Interviewer: An arginine on a loop of RutF, a bacterial NADH-FMN oxidoreductase, meets both an aspartate and a tyrosine of our 85-residue minibinder.

The target is: MTVVSLVTSTSAAPRHVGRAAPAPAEAPNFRAALRHLAGGVSVITTGQGEDRTGLTVTSLASLSAEPPTVMFGLNLGSSSFPVLARHGSFGVNFLNATQKQIADRFAGRNGEKGEARYAGASWTQGVTGAPLLEGALAALDCEVEELIERHSHAIVIGRVREVRLGGDDAALLYWRGDYERLGWMAEEARTALGLRGI

The starting binder is: SKLARMRQQVVKIIDLYPGNELDQAMYDELNDILDDFDDGKINEDQLGEALEALFLKFLGVDLEFTVIPNGDGSVSFEYRERPKR

Backbone model:
């Protein structure tokens, strides 16, 4: 019993007898730790016409630059999951510091569902058909490359087909259960000192 | 609206126990629970039980809810954490 390659084997469906896995970390401690993970606030948009929906996430990450690829975690219980899976495309919209209300709508905090979440903002359509937010810091138009179900979530892997760059604004973050603004003070200081661009 | 006021009461309680992520699935379930109550599909006791299950499932917090009718078809919520065993 000297083989220690169990973790790398796809034939590990049968449990390897004779080696115990470490106990999982305690869930309350894990939740407490994750509150310290600051996350950029993005809105994932999917569907077309009256079928449109979407969700707010803080798990969006770059996976690859060549080809351009992103990933995020999607709770399988989200009302957005079946729509995203059906359409196979989605927008990623990086929110600026003034867009907290959009974040709340797509999180479901205000009770809007589906298409109703789109109210109060301007949207265009990307080449995949996905809705893209006007005025975001940036918007990515993505095709679903893969959905990997793990526990309560799927890892959504998206291939980026179009990029829309927005203006130079402060970012919206989520930290310790609240929205925060990154870069706000720098803009206010620049304006107050009259150091605006030409 | 009565539904919006009930929702806001629960959202304020959620904000006292903020999650480690913005989780649309929690708010999707909350909104379904409140719709079912507003539609008369569940009663006040069932509403309280559904909210307790929601908080335990998504936030890991074991709350006891008391649902208080307001007389206009809406309700108010009182809550407390259950003692640890």
């Amino acid at each position: 019993m000297t083989v220690v390659s169990l973790v790398t084997s796809t034939s590990a469906a049968p449990r390897h007898v004779g080696r115990a896995a470490p106990a999982p970390a305690e869930a309350p401690n894990f939740r407490a730790a994750l509150r310290h993970l600051a996350g950029g606030v993005s809105v994932i948009t999917t569907g077309q016409g009256e079928d449109r929906t979407g969700l707010t996430v803080t798990s969006l990450a770059s996976l690859s630059a060549e080809p351009p690829t992103v990933m995020f975690g999607l709770n399988l219980g989200s009302s957005s999951f079946p729509v995203l899976a059906r359409h196979g495309s989605f927008g990623v919209n990086f929110l600026n510091a003034t867009q907290k209300q959009i974040a709340d709508r797509f999180a479901g905090r205000n009770g809007e569902k589906g298409e109703a979440r789109y109210a109060g903002a301007s949207w265009t359509q990307g080449v995949t058909g996905a809705p893209l937010l006007e005025g975001a810091l940036a918007a990515l138009d993505c095709e679903v490359e893969e959905l990997i179900e793990r526990h309560s979530h799927a890892i959504v892997i998206g291939r980026v087909r179009e990029v829309r760059l927005g203006g130079d604004d402060a970012a919206l973050l989520y930290w310790r259960g609240d929205y925060e603004r990154l870069g706000w003070m720098a803009e206010e200081a620049r304006t107050a000192l009259g150091l605006r661009g030409i | 609206s009565k539904l919006a006021r009930m929702r806001q009461q629960v959202v304020k309680i959620i904000d006292l126990y903020p999650g480690n992520e913005l989780d649309q699935a929690m708010y999707d379930e909350l909104n379904d629970i409140l719709d079912d109550f507003d539609d008369g599909k569940i009663n006040e006791d069932q509403l309280g039980e559904a909210l307790e299950a929601l908080f335990l499932k998504f936030l890991g917090v074991d709350l006891e809810f008391t649902v208080i009718p307001n007389g206009d078809g809406s309700v108010s919520f009182e809550y407390r954490e259950r003692p640890k065993r």

How do they fit together?

Designer: Every structure and binding change here is computed by a prediction model, not measured. That arginine is the target's Arg109, met by binder Asp15 and Tyr27. The binder's second helix and the loop before it supply most contacts. Each round starts from the parent sequence, the best design so far.

Interviewer: What happens with methionine in place of Gln24 and glutamate in place of Asn31?

Designer: Predicted binding is far weaker. In the parent's second helix, Gln24 hydrogen-bonds to the target's Ser78, Ser80 and the backbone of Gly54 and Phe106, while Asn31 bonds to its Gly108 backbone. The variant has no reliable placement, plausibly because both amides are gone.

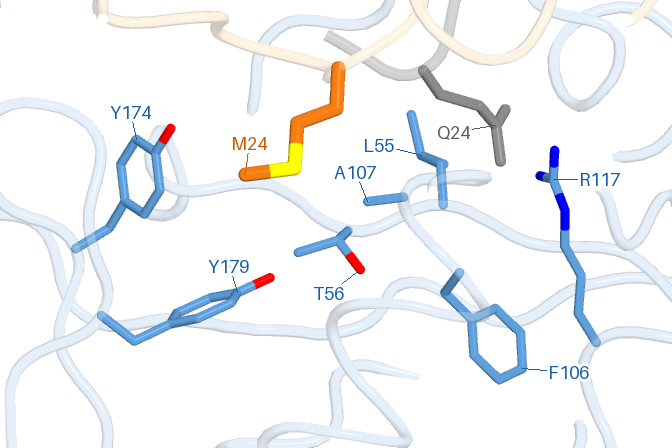
Methionine (orange) in place of Gln24 (gray), with target residues (blue) including Leu55 and Phe106. In every panel, a dashed line is a polar contact in that particular model; the description keeps to bonds found in a majority of the models.

Interviewer: And isoleucine in place of Phe58, with glutamine in place of Leu59?

Designer: The pair is predicted to be harmless, without a gain, so the parent stays. Both third-helix positions originally graze target Arg31. Gln59 still does, and Ile58 bonds to it through its own backbone, suggesting some tolerance at this edge.

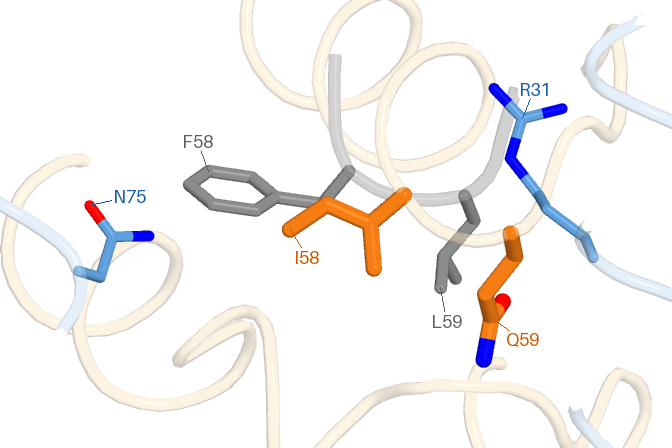
Isoleucine in place of Phe58 and glutamine in place of Leu59, with target Arg31 and Asn75.

Interviewer: Threonine in place of Arg7, and tyrosine in place of Leu59?

Designer: The predicted effect is negative. Arg7, in the first helix, lies against target Asn110 and Gly111 and bonds to the Asn110 backbone. The shorter threonine keeps only Gly111, and Tyr59 finds no lasting partner. Lost reach may matter, though neither substitution is isolated.

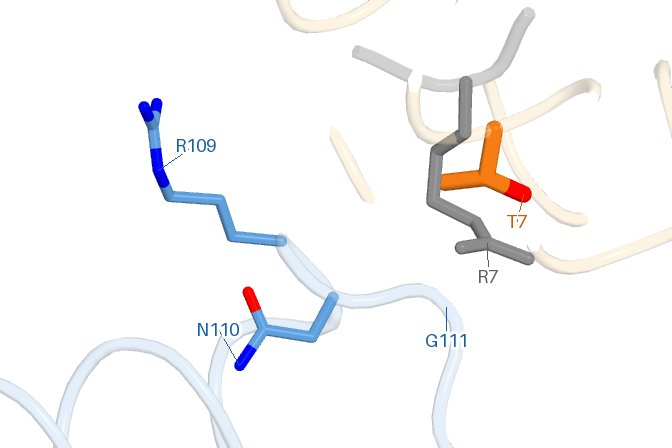
Threonine in place of Arg7, with target Arg109, Asn110 and Gly111.

Interviewer: What about glutamine in place of Leu22 and leucine in place of Asp28?

Designer: That is expected to be a much weaker binder. Leu22 normally rests its loop against target Thr56, Tyr174 and Tyr179, while Asp28, in the second helix, bonds to target Ser79 and pairs with Arg117. No dependable complex emerges, perhaps because a greasy contact turns polar and a charged one turns greasy.

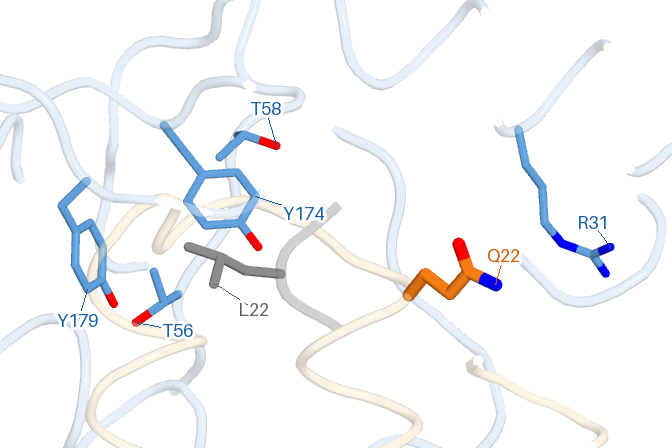
Glutamine in place of Leu22, overlaid on the parent's pose, with target Thr56, Tyr174 and Tyr179.

Interviewer: Glutamine in place of Leu16, and aspartate in place of Asn43?

Designer: This is superior by the score and becomes the parent sequence. Neither position, in the first helix and a loop respectively, steadily touches the target before or after. Binder Glu21 gains contact with target Tyr174 and binder Gln24 bonds to the Ser80 backbone, while binder Asn20 leaves target Leu34. The contacts offer no direct explanation.

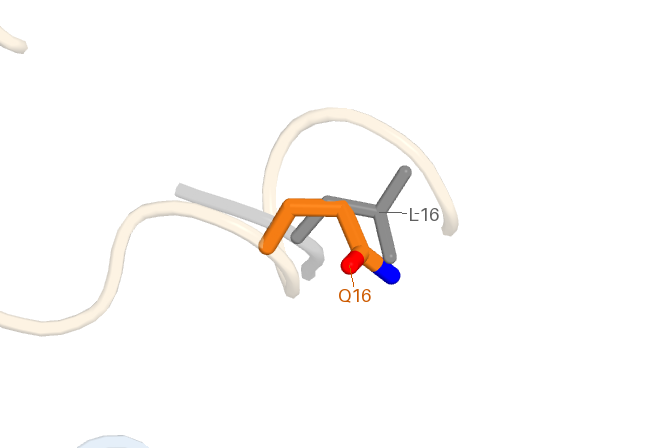
Glutamine in place of Leu16, with no target residue close enough to draw.

Interviewer: How about leucine in place of Arg7 and phenylalanine in place of Glu21?

Designer: Together they are predicted to be harmful. Leu7 touches target Asn110 without arginine's hydrogen bond. In the binder's loop, Phe21 trades glutamate's bond to target Tyr174 for contact with Leu34. Nonpolar contact apparently fails to replace these polar links.

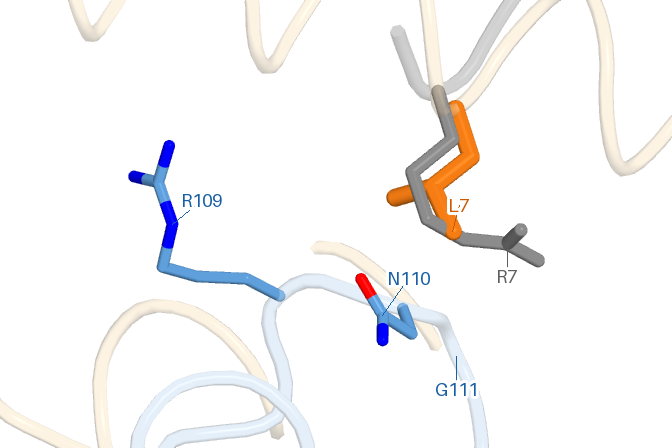
Leucine in place of Arg7, with target Arg109, Asn110 and Gly111.

Interviewer: Serine in place of Asp28, with glutamate in place of Gly60?

Designer: The predicted effect is strongly negative. Ser28, short and uncharged, holds neither Ser79 nor Arg117 on the target, and binder Asp23 loses its bond to target Asn75. Loop position 60 goes from grazing target Arg31 to resting against Pro28, seemingly little compensation.

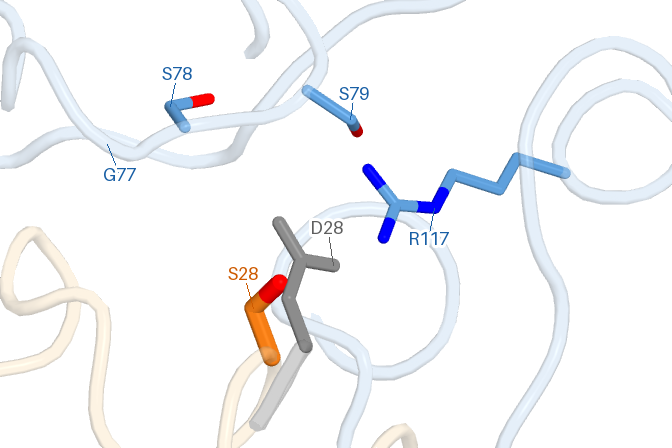
Serine in place of Asp28, with target Ser78, Ser79 and Arg117.

Interviewer: Leucine in place of Arg7 again, now with asparagine in place of Gln24?

Designer: It is inferior by the score. Leu7 again lacks the bond to target Asn110. Asn24 keeps an amide and bonds to target Ser78, Phe106 and Ala107, but, one carbon shorter, misses Gly54 and Ser80. Either substitution could carry the cost.

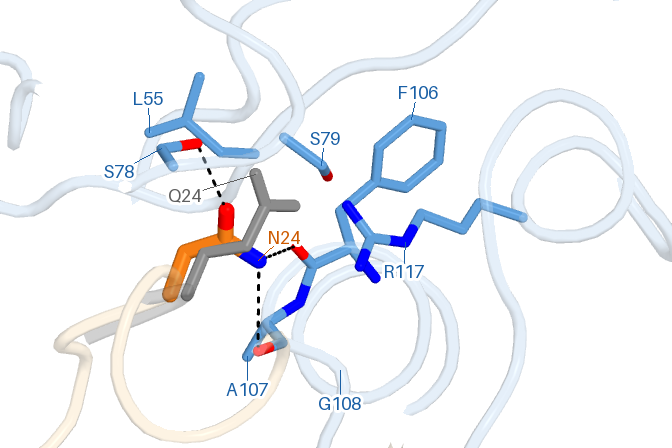
Asparagine in place of Gln24, with target Leu55, Ser78, Phe106 and Ala107.

Interviewer: What does phenylalanine in place of Asp23 do?

Designer: Predicted binding is much weaker. The loop aspartate hydrogen-bonds to target Asn75, and with this substitution alone the binder cannot be placed with confidence. The spot probably needs something small and polar.

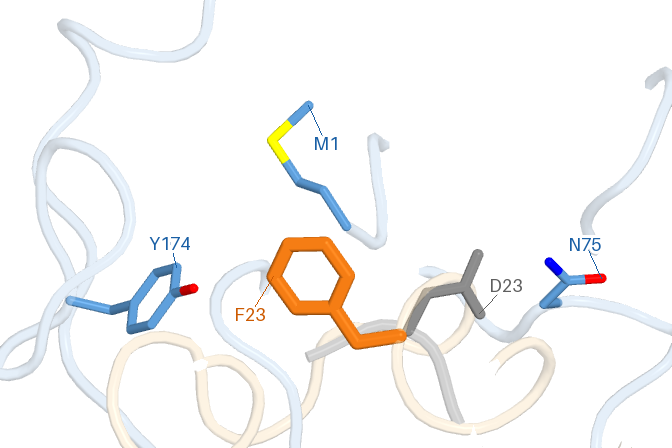
Phenylalanine in place of Asp23, overlaid on the parent's pose, with target Asn75 and Tyr174.

Interviewer: Tyrosine in place of Asp28, and phenylalanine in place of Leu59?

Designer: That is predicted to be very harmful, and the binding arrangement becomes uncertain. Leu59 only brushes target Arg31, so I suspect the loss of Asp28's links to target Ser79 and Arg117. That fits the leucine and serine rounds too, though each includes a second substitution.

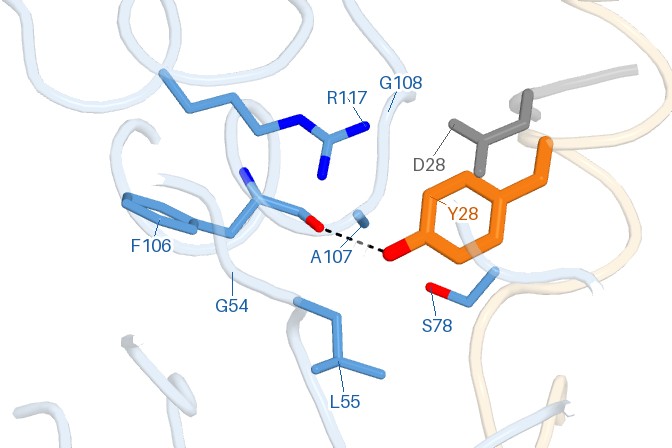
Tyrosine in place of Asp28, with target Ser78, Phe106 and Arg117.

Interviewer: And lysine in place of Val11, with valine in place of Asp35?

Designer: This is far inferior by the score. Val11, in the first helix, just reaches target Arg109. Lysine puts a like charge beside that arginine, whose salt bridge to binder Asp15 disappears. In the second helix, Val35 gives up the bridge to target Lys113. Both changes look ill suited to a positive loop.

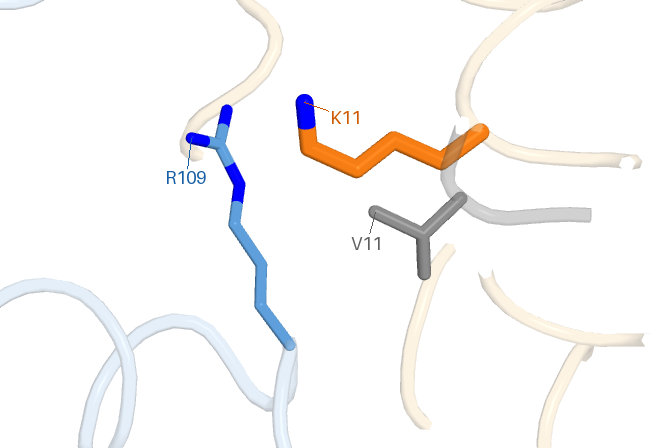
Lysine in place of Val11, with target Arg109.

Interviewer: Tyrosine in place of both Gln24 and Asn31?

Designer: A much weaker binder is expected. The parent's amides bond to the target's backbone, and the variant finds no convincing fit. The rings may be too bulky to approach in the same way.

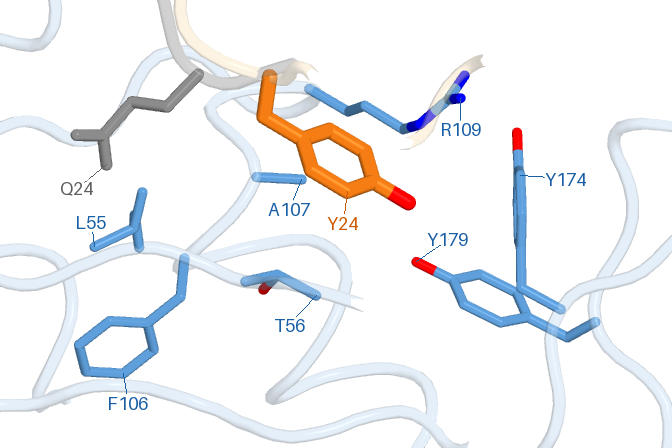
Tyrosine in place of Gln24, with target Leu55, Phe106 and Tyr179.

Interviewer: Methionine in place of Gly19, and histidine in place of Gln24?

Designer: The predicted effect is large and negative. Loop position 19 stays marginal, skimming target Tyr174 instead of Arg35. His24 bonds to target Ser78 and Arg117 but lacks glutamine's backbone bonds. That loss, or the loss of glycine's flexibility, could be responsible.

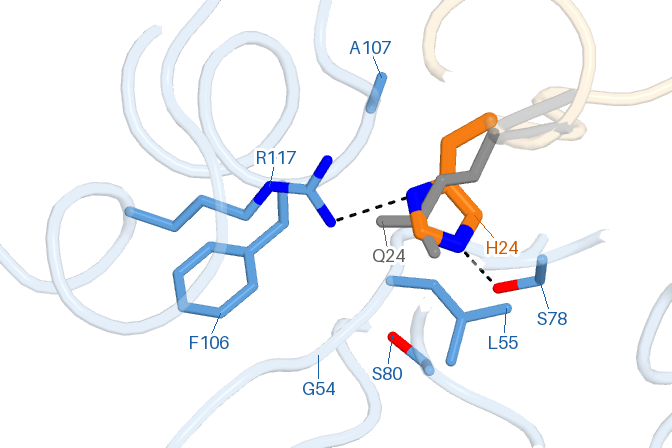
Histidine in place of Gln24, with target Leu55, Ser78, Ala107 and Arg117.

Interviewer: What about leucine in place of Met26 and valine in place of Ile68?

Designer: They are predicted to be helpful, and both enter the parent sequence. Neither position, in the second helix and first strand respectively, holds a target contact before or after. Binder Asp23 gains packing against target Asn75. An adjustment within the binder is possible, but the contacts leave the cause open.

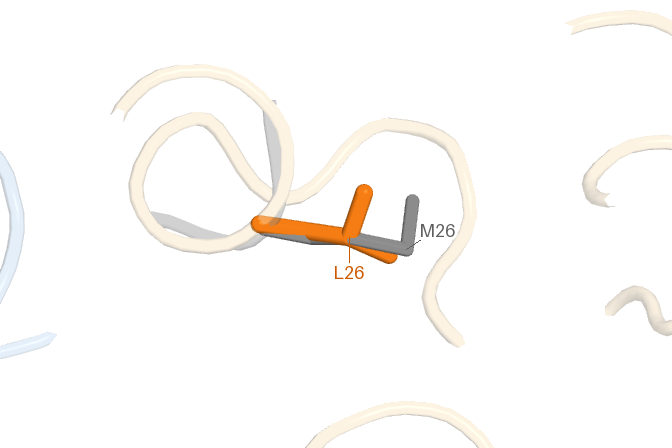
Leucine in place of Met26, with no target residue near enough to show.

Interviewer: Tryptophan in place of Glu21, with aspartate in place of Tyr27?

Designer: Predicted binding is far weaker. Tyr27, in the second helix, lies along target Ala107, Gly108 and Arg109 and hydrogen-bonds to the arginine. Aspartate forms a salt bridge there but loses the packing against Arg109. Trp21 loosens contact with target Tyr174, and binder Arg7 loses its Asn110 bond. A new charge pair apparently cannot offset all that.

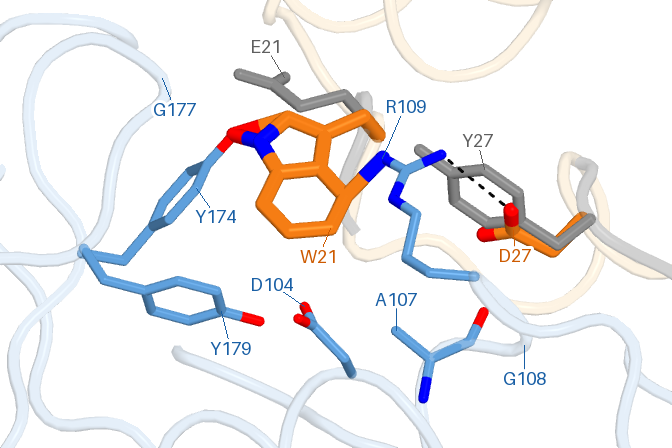
Aspartate in place of Tyr27 and tryptophan in place of Glu21, with target Ala107, Arg109 and Tyr174.

Interviewer: Glutamine in place of Phe58?

Designer: It is predicted to be harmful. Phenylalanine's faint contacts with target Arg31 and Asn75 vanish, as does binder Asp23's packing against Asn75. Since isoleucine is tolerated in an earlier pair, hydrophobic character may matter more than the ring.

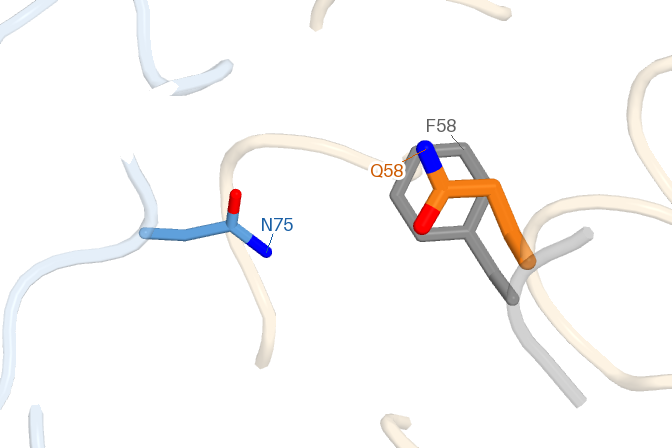
Glutamine in place of Phe58, with target Asn75.

Interviewer: Serine in place of Pro18?

Designer: Predicted binding is stronger, so it is kept. The loop proline rests against target Arg35, whereas serine bonds to Arg35 through its backbone and to Tyr174 through its hydroxyl. Binder Asp15 gains bonds to both, and binder Gln8 to the target's Arg109 backbone, though Asp28 loses packing against Ser79. A more flexible, polar residue may let this network form.

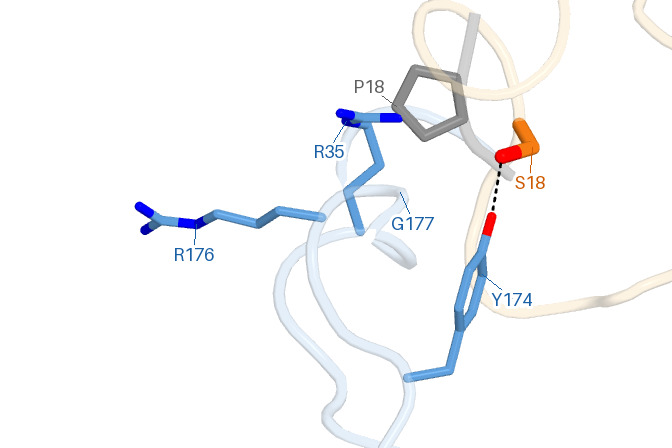
Serine in place of Pro18, with target Arg35, Tyr174 and Gly177.

Interviewer: Which design comes out best?

Designer: The one with glutamine in place of Leu16, serine in place of Pro18, leucine in place of Met26, aspartate in place of Asn43 and valine in place of Ile68. It is expected to be a far stronger binder than the start, and its interface is confidently modelled.

Its sequence is: SKLARMRQQVVKIIDQYSGNELDQALYDELNDILDDFDDGKIDEDQLGEALEALFLKFLGVDLEFTVVPNGDGSVSFEYRERPKR

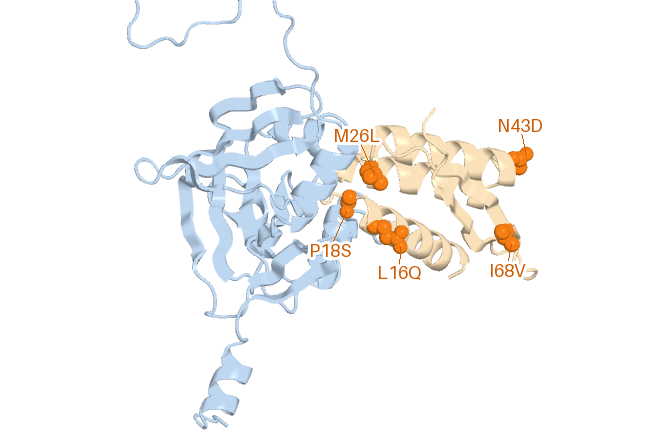
The final complex, with the target pale blue, the binder pale orange and side chains that differ from the start as orange spheres.

Interviewer: So what does this target want from a binder?

Designer: The predictions favor a precise polar center on the binder: Asp23 against target Asn75, Gln24 reaching the target's backbone and serines, and Asp28 meeting target Ser79 and Arg117. Around it, they favor hydrophobic Leu22 against the target's tyrosines, aromatic Tyr27 along its Arg109 loop, a long donor at position 7, serine at 18 and a hydrophobic residue at 58. Binder aspartates at 15, 32 and 35 complement the target's Arg109 and Lys113.

They disfavor bulky or nonpolar replacements in the polar center, and positive charge beside Arg109. The evidence is most direct at binder positions 18, 23 and 58, where substitutions stand alone. Elsewhere it rests on paired changes and modelled contacts.